Interviewer: Which surface of the target does the binder cover?

Designer: A stretch of helices and the neighbouring strand edge on a putative quinol monooxygenase from Actinomyces massiliensis. The binder, a 65-residue minibinder, meets it mainly through its first and third helices. Every structure and binding effect here is computed, not measured.

Interviewer: The target sequence is MITIVATFSIPEDNRERFIELAHRLAAGSRAEAGNASYRFVISREDAGVFAFIEEWADTAAVDSHNASEHFTALVPRMVELSDSAPVITQYEEV

The starting binder is SEESERERLFRRLFLAQVFATYQEELSERDSREEVEEALRESAAIKKMPEYLEELVDLYRRYYGQ

Predicted structure:
Amino acid sequence: MITIVATFSIPEDNRERFIELAHRLAAGSRAEAGNASYRFVISREDAGVFAFIEEWADTAAVDSHNASEHFTALVPRMVELSDSAPVITQYEEV
Amino acid sequence: SEESERERLFRRLFLAQVFATYQEELSERDSREEVEEALRESAAIKKMPEYLEELVDLYRRYYGQ
């Protein structure tokens, strides 16, 4: 099981569009066979900070996600809306 | 253009994602050829083979030190 936390910082004018794209990305990601969970969340401390908290079965599932149409079509648009580079970290249970 | 800028920003994210996905498996590789061979098996790299060389360079720089 691989946990991914992807954090985006989004300026106010771009938040509505970012949220719209994020919901589409989450819907596509949840439909992947290797996805156990895909949650889109907002920071309680900073209204401009959003995260995806993802659970994937294994590295092959993550690799397939990175090759998916919803990832490759939507993520470039979401990055464009960000005011800084997204921070993406991967974890596994110990 | 926005399309070109979008492609550049996506490349950074894509490279970071693939790098993180395989870092545990590839961190023990000692040669460029071993890293390159392993990455050629990736579905993500097969979809976007133009990023293979940059990703190999990132692994070598991160773990080759």

Each step mutates the parent, the best binder so far, and is compared with it. What does p.Phe14Leu do?

Designer: Computed binding goes down. Phe14, in the first helix, only grazes the target's Asn66 and Phe71, and the leucine variant has no reliable pose. Such slight contact does not explain the loss.

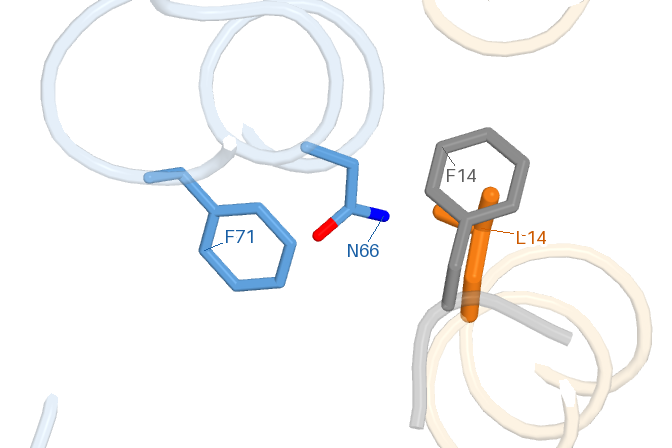
The p.Phe14Leu site with target Asn66 and Phe71, showing the old side chain in gray, the new in orange and target residues in blue. These views use one predicted model apiece and draw its polar contacts as dashes; a bond that most other predictions lack is treated as absent in the text.

Interviewer: And a polar residue there, p.Phe14Asn?

Designer: Predicted affinity decreases, again with an uncertain pose. Both replacements are smaller and lack the ring, so phenylalanine may fill space or support the binder's fold.

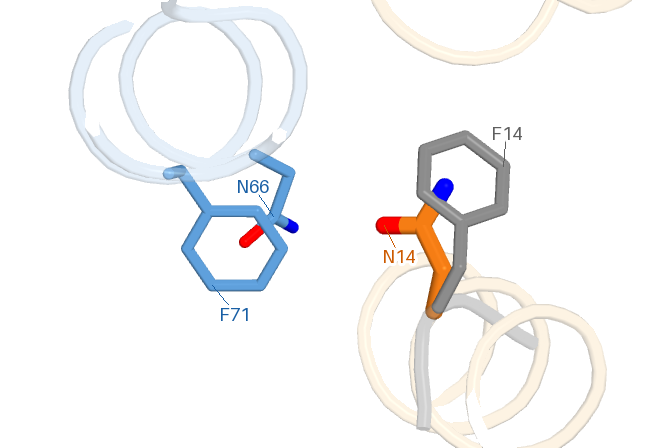
The p.Phe14Asn site beside target Asn66 and Phe71.

Interviewer: What about p.Thr21Glu, further along that helix?

Designer: It is predicted to bind far worse. Thr21 rests against the target's Thr59 and Val62 and hydrogen-bonds to Gln90. The variant cannot be placed reliably, but a longer, charged side chain plausibly fits this snug site poorly.

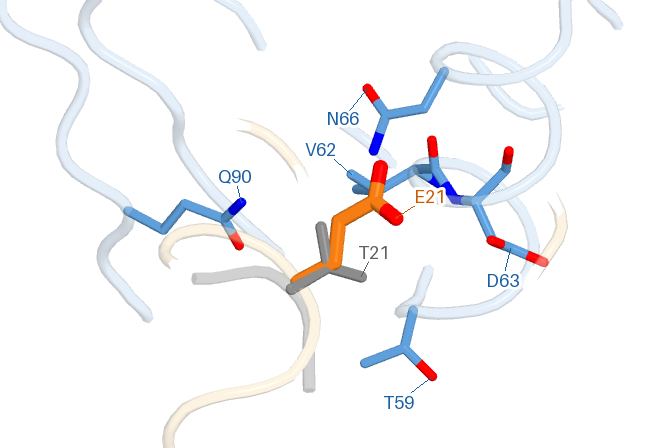
The p.Thr21Glu variant laid onto the parent's pose, with target Thr59, Val62, Asp63, Asn66 and Gln90.

Interviewer: How does p.Phe10Arg fare with p.Gln17Phe?

Designer: The pair is predicted to destabilize the complex. Phe10 lies on the target's hydrophobic Phe71, Val75 and Pro76, while Gln17 touches Ile88 and makes a backbone hydrogen bond with Gln90. Charge on that greasy patch could be costly, but the pose is unresolved and either mutation might be responsible.

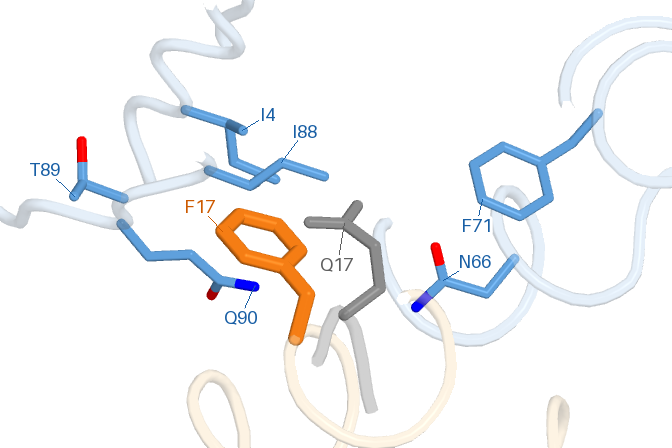
The p.Gln17Phe site laid onto the parent's pose, with target Ile4, Asn66, Phe71, Ile88, Thr89 and Gln90.

Interviewer: And p.Leu9Phe with p.Ala20Met?

Designer: Computed binding is about the same, so the parent stays. Phe9 keeps leucine's contact with the target's Val79 and adds Ser84 and Ala85. Met20 extends from Gln90 to Ile88 and Thr89, while the binder's Arg6 loses Pro76. Touching more surface brings no net gain here.

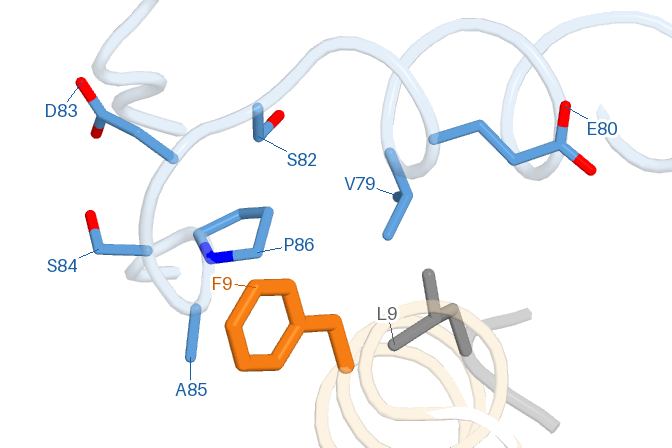
The p.Leu9Phe site with target Val79, Glu80 and Ser82 through Pro86.

Interviewer: What happens with p.Phe10Leu alone?

Designer: Predicted affinity decreases, and no dependable pose emerges. Leucine is still hydrophobic, so the target's Phe71, Val75 and Pro76 seem to favor the broad, flat ring itself.

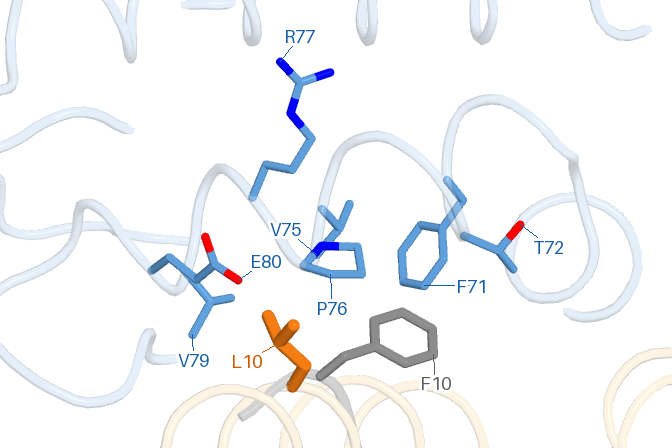
The p.Phe10Leu site with target residues including Phe71, Val75 and Pro76.

Interviewer: What of p.Leu13Thr with p.Lys47Asn?

Designer: That variant is predicted to bind worse. Leu13 nestles among the target's Val75, Pro86 and Ile88. Lys47, in the third helix, lies on Ala67 and Thr72 and forms a salt bridge with Glu69. Shortening either, or removing the charge, could matter, though the new contacts are uncertain.

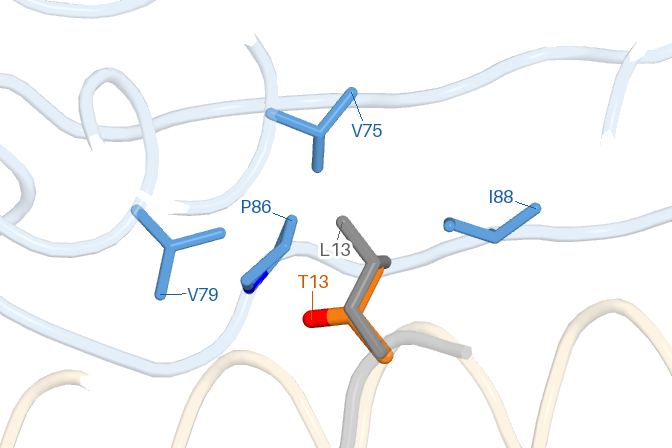
The p.Leu13Thr site with target Val75, Val79, Pro86 and Ile88.

Interviewer: How about p.Ala43Leu, in the third helix?

Designer: Predicted affinity is essentially unchanged, and the parent is kept. The backbone hydrogen bond to the target's Asp63 persists, and leucine adds a contact with Ser64. A bond made through the backbone may explain the tolerance.

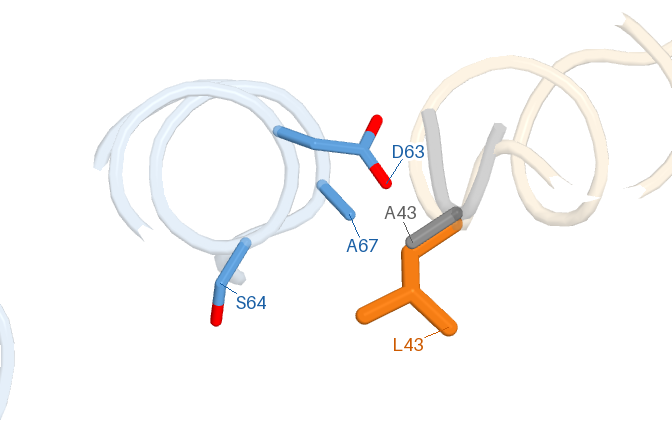
The p.Ala43Leu site with target Asp63, Ser64 and Ala67.

Interviewer: And p.Phe10Leu combined with p.Gln17Arg?

Designer: Computed binding goes down, with no trustworthy pose. Leucine at 10 is already unfavorable alone. Arginine, replacing the glutamine beside the target's Ile88 and Gln90, does not rescue it, and its own effect is unclear.

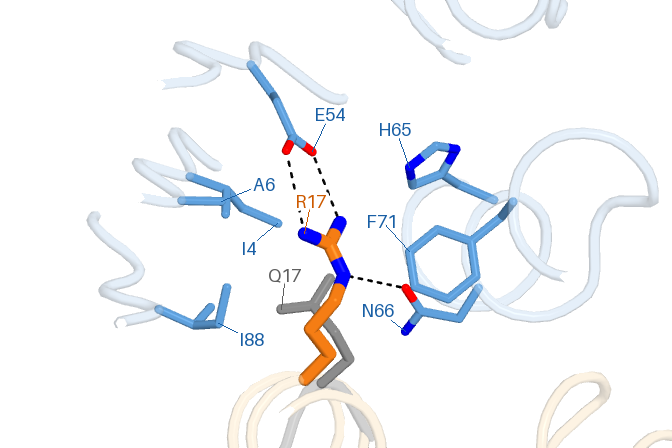
The p.Gln17Arg site with target Ile4, Ala6, Glu54, His65, Asn66, Phe71 and Ile88.

Interviewer: What about p.Glu2Gln with p.Phe10Ile?

Designer: Together they are predicted to destabilize the complex, and the pose is doubtful. Glu2, in the binder's opening loop, has no lasting target contact, so losing the ring at 10 is the likelier cause, though it is not isolated here.

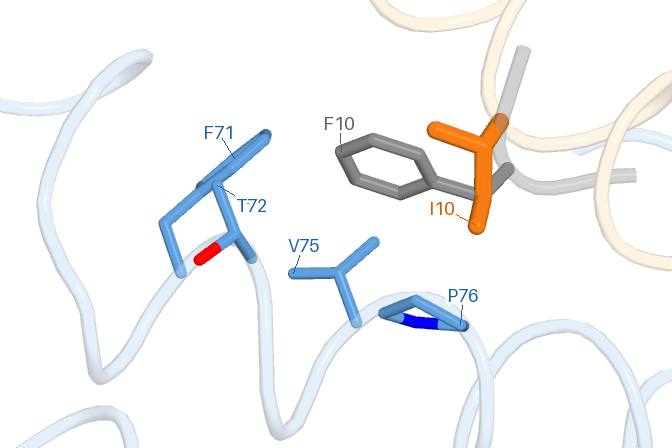
The p.Phe10Ile site with target Phe71, Thr72, Val75 and Pro76.

Interviewer: And p.Phe10Ala with p.Thr21Ser?

Designer: Predicted affinity decreases sharply. Alanine removes the ring that covers the target's hydrophobic patch, and serine lacks threonine's methyl near Thr59 and Val62. Both could leave gaps, but the placement is unreliable and their shares cannot be separated.

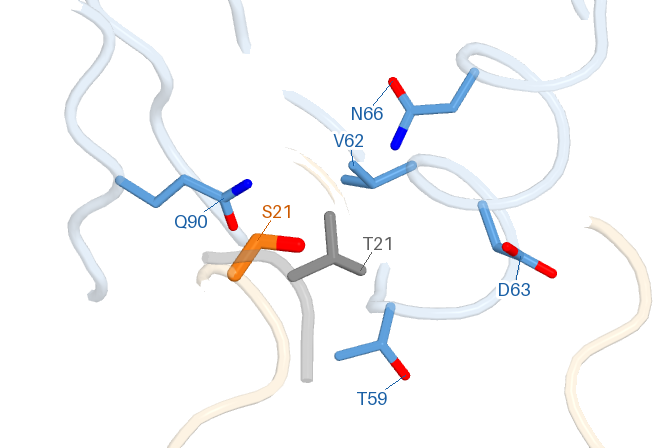
The p.Thr21Ser site laid onto the parent's pose, with target Thr59, Val62, Asp63, Asn66 and Gln90.

Interviewer: What does p.Arg6Tyr do, early in the first helix?

Designer: Computed binding hardly moves, and the parent stands. Arg6 touches the target's Pro76 and forms a salt bridge with Glu80, whereas tyrosine simply leans on Glu80. That bridge appears dispensable.

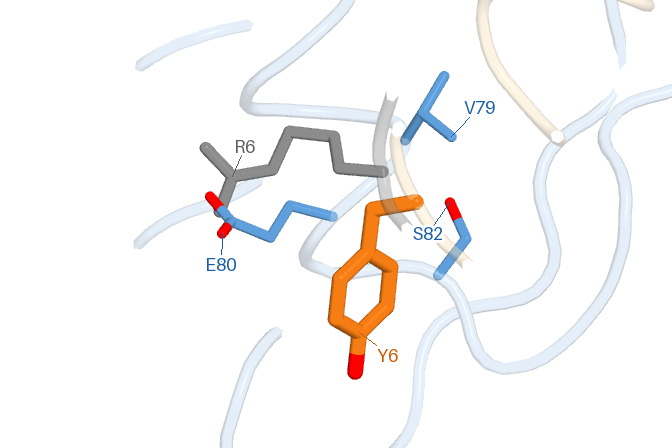
The p.Arg6Tyr site, with the old binder laid onto the new pose, near target Val79, Glu80 and Ser82.

Interviewer: And p.Arg6Lys with p.Ala20Gln?

Designer: This pair is predicted to bind better and becomes the parent. Lys6 trades arginine's contacts for packing on the target's Glu80 and a hydrogen bond to the Ser82 backbone. Gln20 keeps alanine's contact with Gln90 and adds hydrogen bonds to the backbone of Ile88 and Gln90. An amide can pair with a strand edge as methionine cannot, which may help, but neither mutation is tested alone.

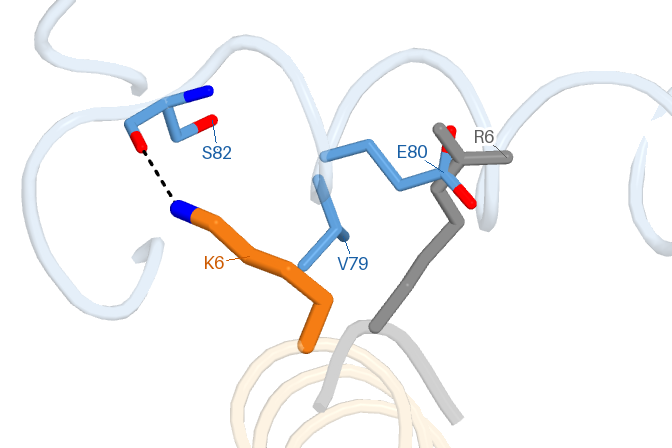
The p.Arg6Lys site, with the old binder laid onto the new pose, near target Val79, Glu80 and Ser82.

Interviewer: What comes of p.Glu5Arg, next door?

Designer: Computed binding goes up, and the mutation is carried forward. Glu5 has no persistent contact, but arginine hydrogen-bonds to the target backbone at Glu80 and Ser82. Positive charge probably suits the exposed carbonyls at this acidic helix end. The binder's Lys6 gives up its Ser82 bond and gains Pro76, while Leu13 gains Phe71.

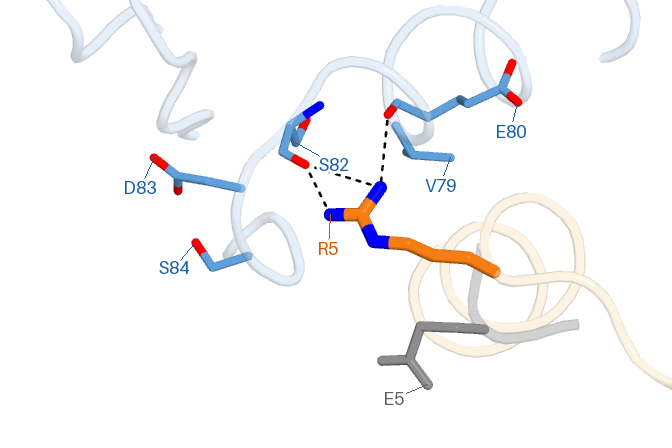
The p.Glu5Arg site with target Val79, Glu80, Ser82, Asp83 and Ser84.

Interviewer: How does p.Ala44Tyr fare in the third helix?

Designer: It is predicted to destabilize the complex severely. Ala44 sits against the target's Asn66, with its backbone bonded to Asp63. The variant has no settled pose, and the likely reason is too little room for a ring.

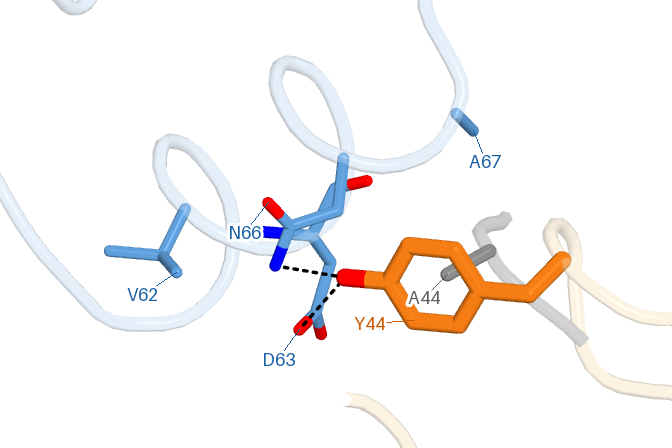
The p.Ala44Tyr site with target Val62, Asp63, Asn66 and Ala67.

Interviewer: And p.Leu13Ile?

Designer: Computed binding goes down steeply, leaving the pose uncertain. Leu13 fits among the target's Phe71, Val75, Pro86 and Ile88. Isoleucine is the same size but branches nearer the backbone, like the earlier threonine, so shape probably matters here.

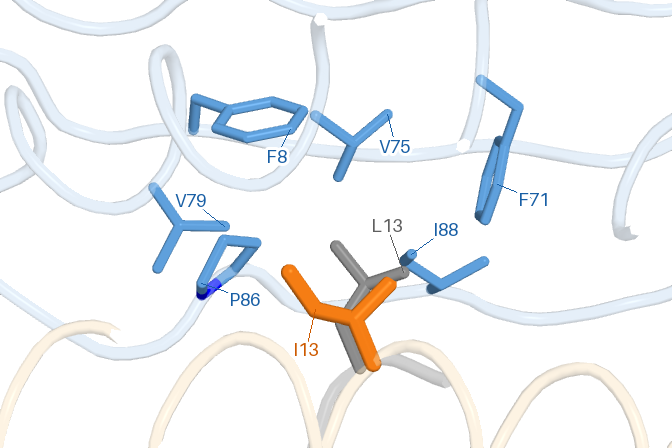
The p.Leu13Ile site with target Phe8, Phe71, Val75, Val79, Pro86 and Ile88.

Interviewer: What about p.Tyr22Phe, in the first helix?

Designer: Predicted affinity increases greatly, making this the parent. Tyr22 touches and hydrogen-bonds to the target's Asp63. Phenylalanine loses that bond but lies against both Asp63 and Thr59. The ring may seat better without a hydroxyl to accommodate, though the contacts only partly explain so large a gain.

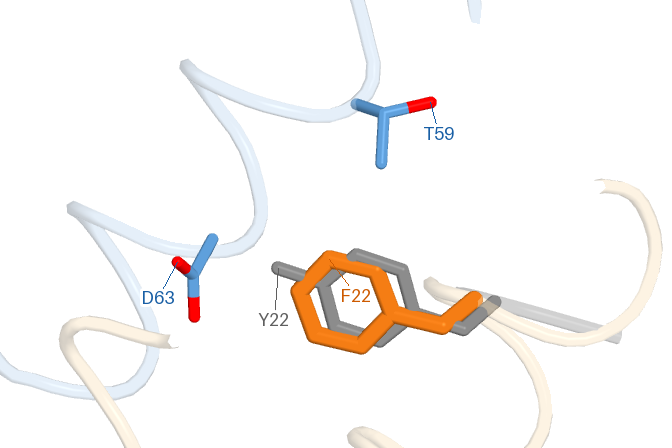
The p.Tyr22Phe site with target Thr59 and Asp63.

Interviewer: And p.Lys47Arg?

Designer: It is predicted to bind about equally well, so lysine stays. Arginine preserves the contacts with the target's Ala67 and Thr72 and the salt bridge to Glu69. It adds a hydrogen bond to Thr72, and the binder's Leu13 reaches Phe8, without net benefit. Either long, positive side chain seems to serve.

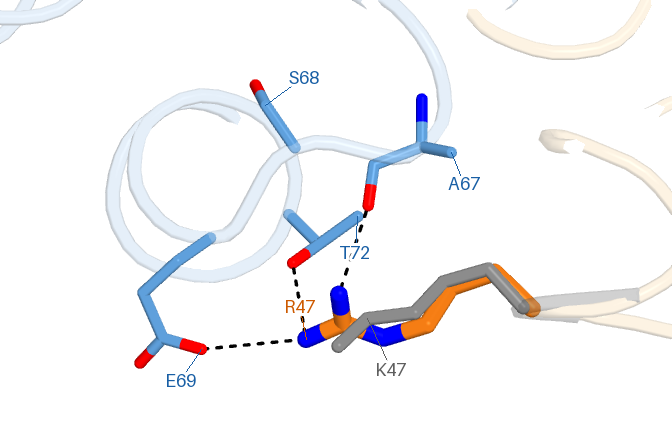
The p.Lys47Arg site with target Ala67, Ser68, Glu69 and Thr72.

Interviewer: Which design is best overall?

Designer: The one carrying p.Glu5Arg, p.Arg6Lys, p.Ala20Gln and p.Tyr22Phe. It has a confidently modelled interface and is predicted to bind far better than the start.

Its sequence is SEESRKERLFRRLFLAQVFQTFQEELSERDSREEVEEALRESAAIKKMPEYLEELVDLYRRYYGQ

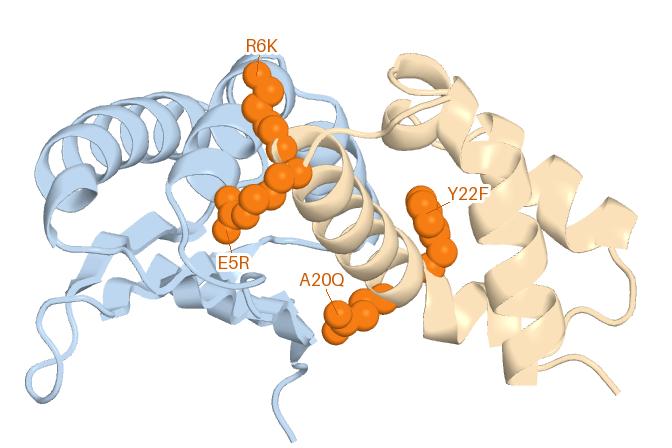
The final complex, with the target pale blue, the binder pale orange and side chains that differ from the start as orange spheres.

Interviewer: What does this target want from a binder?

Designer: The predictions favor a closely fitted hydrophobic core, with the binder's Phe10 and Leu13 covering the target's patch around Phe71 and Val75, and Phe14 retained nearby. They also favor compact Thr21 by the target's Val62, and Phe22 against Thr59 and Asp63.

Around that core, they favor hydrogen bonds to the target's backbone: Arg5 at Glu80 and Ser82, and Gln20, supported only together with Lys6, at Ile88 and Gln90. The binder's Gln17 bonds to Asn66 and Gln90, its residues 42 to 44 hold Asp63, and a long positive side chain at 47 pairs with Glu69. Binder positions 6 and 43 look more tolerant.

The predictions argue against losing the ring at 10 or 14, branching near the backbone at 13, glutamate at 21, a hydroxyl on the ring at 22 and bulk at 44. Extra contacts alone do not ensure better computed binding.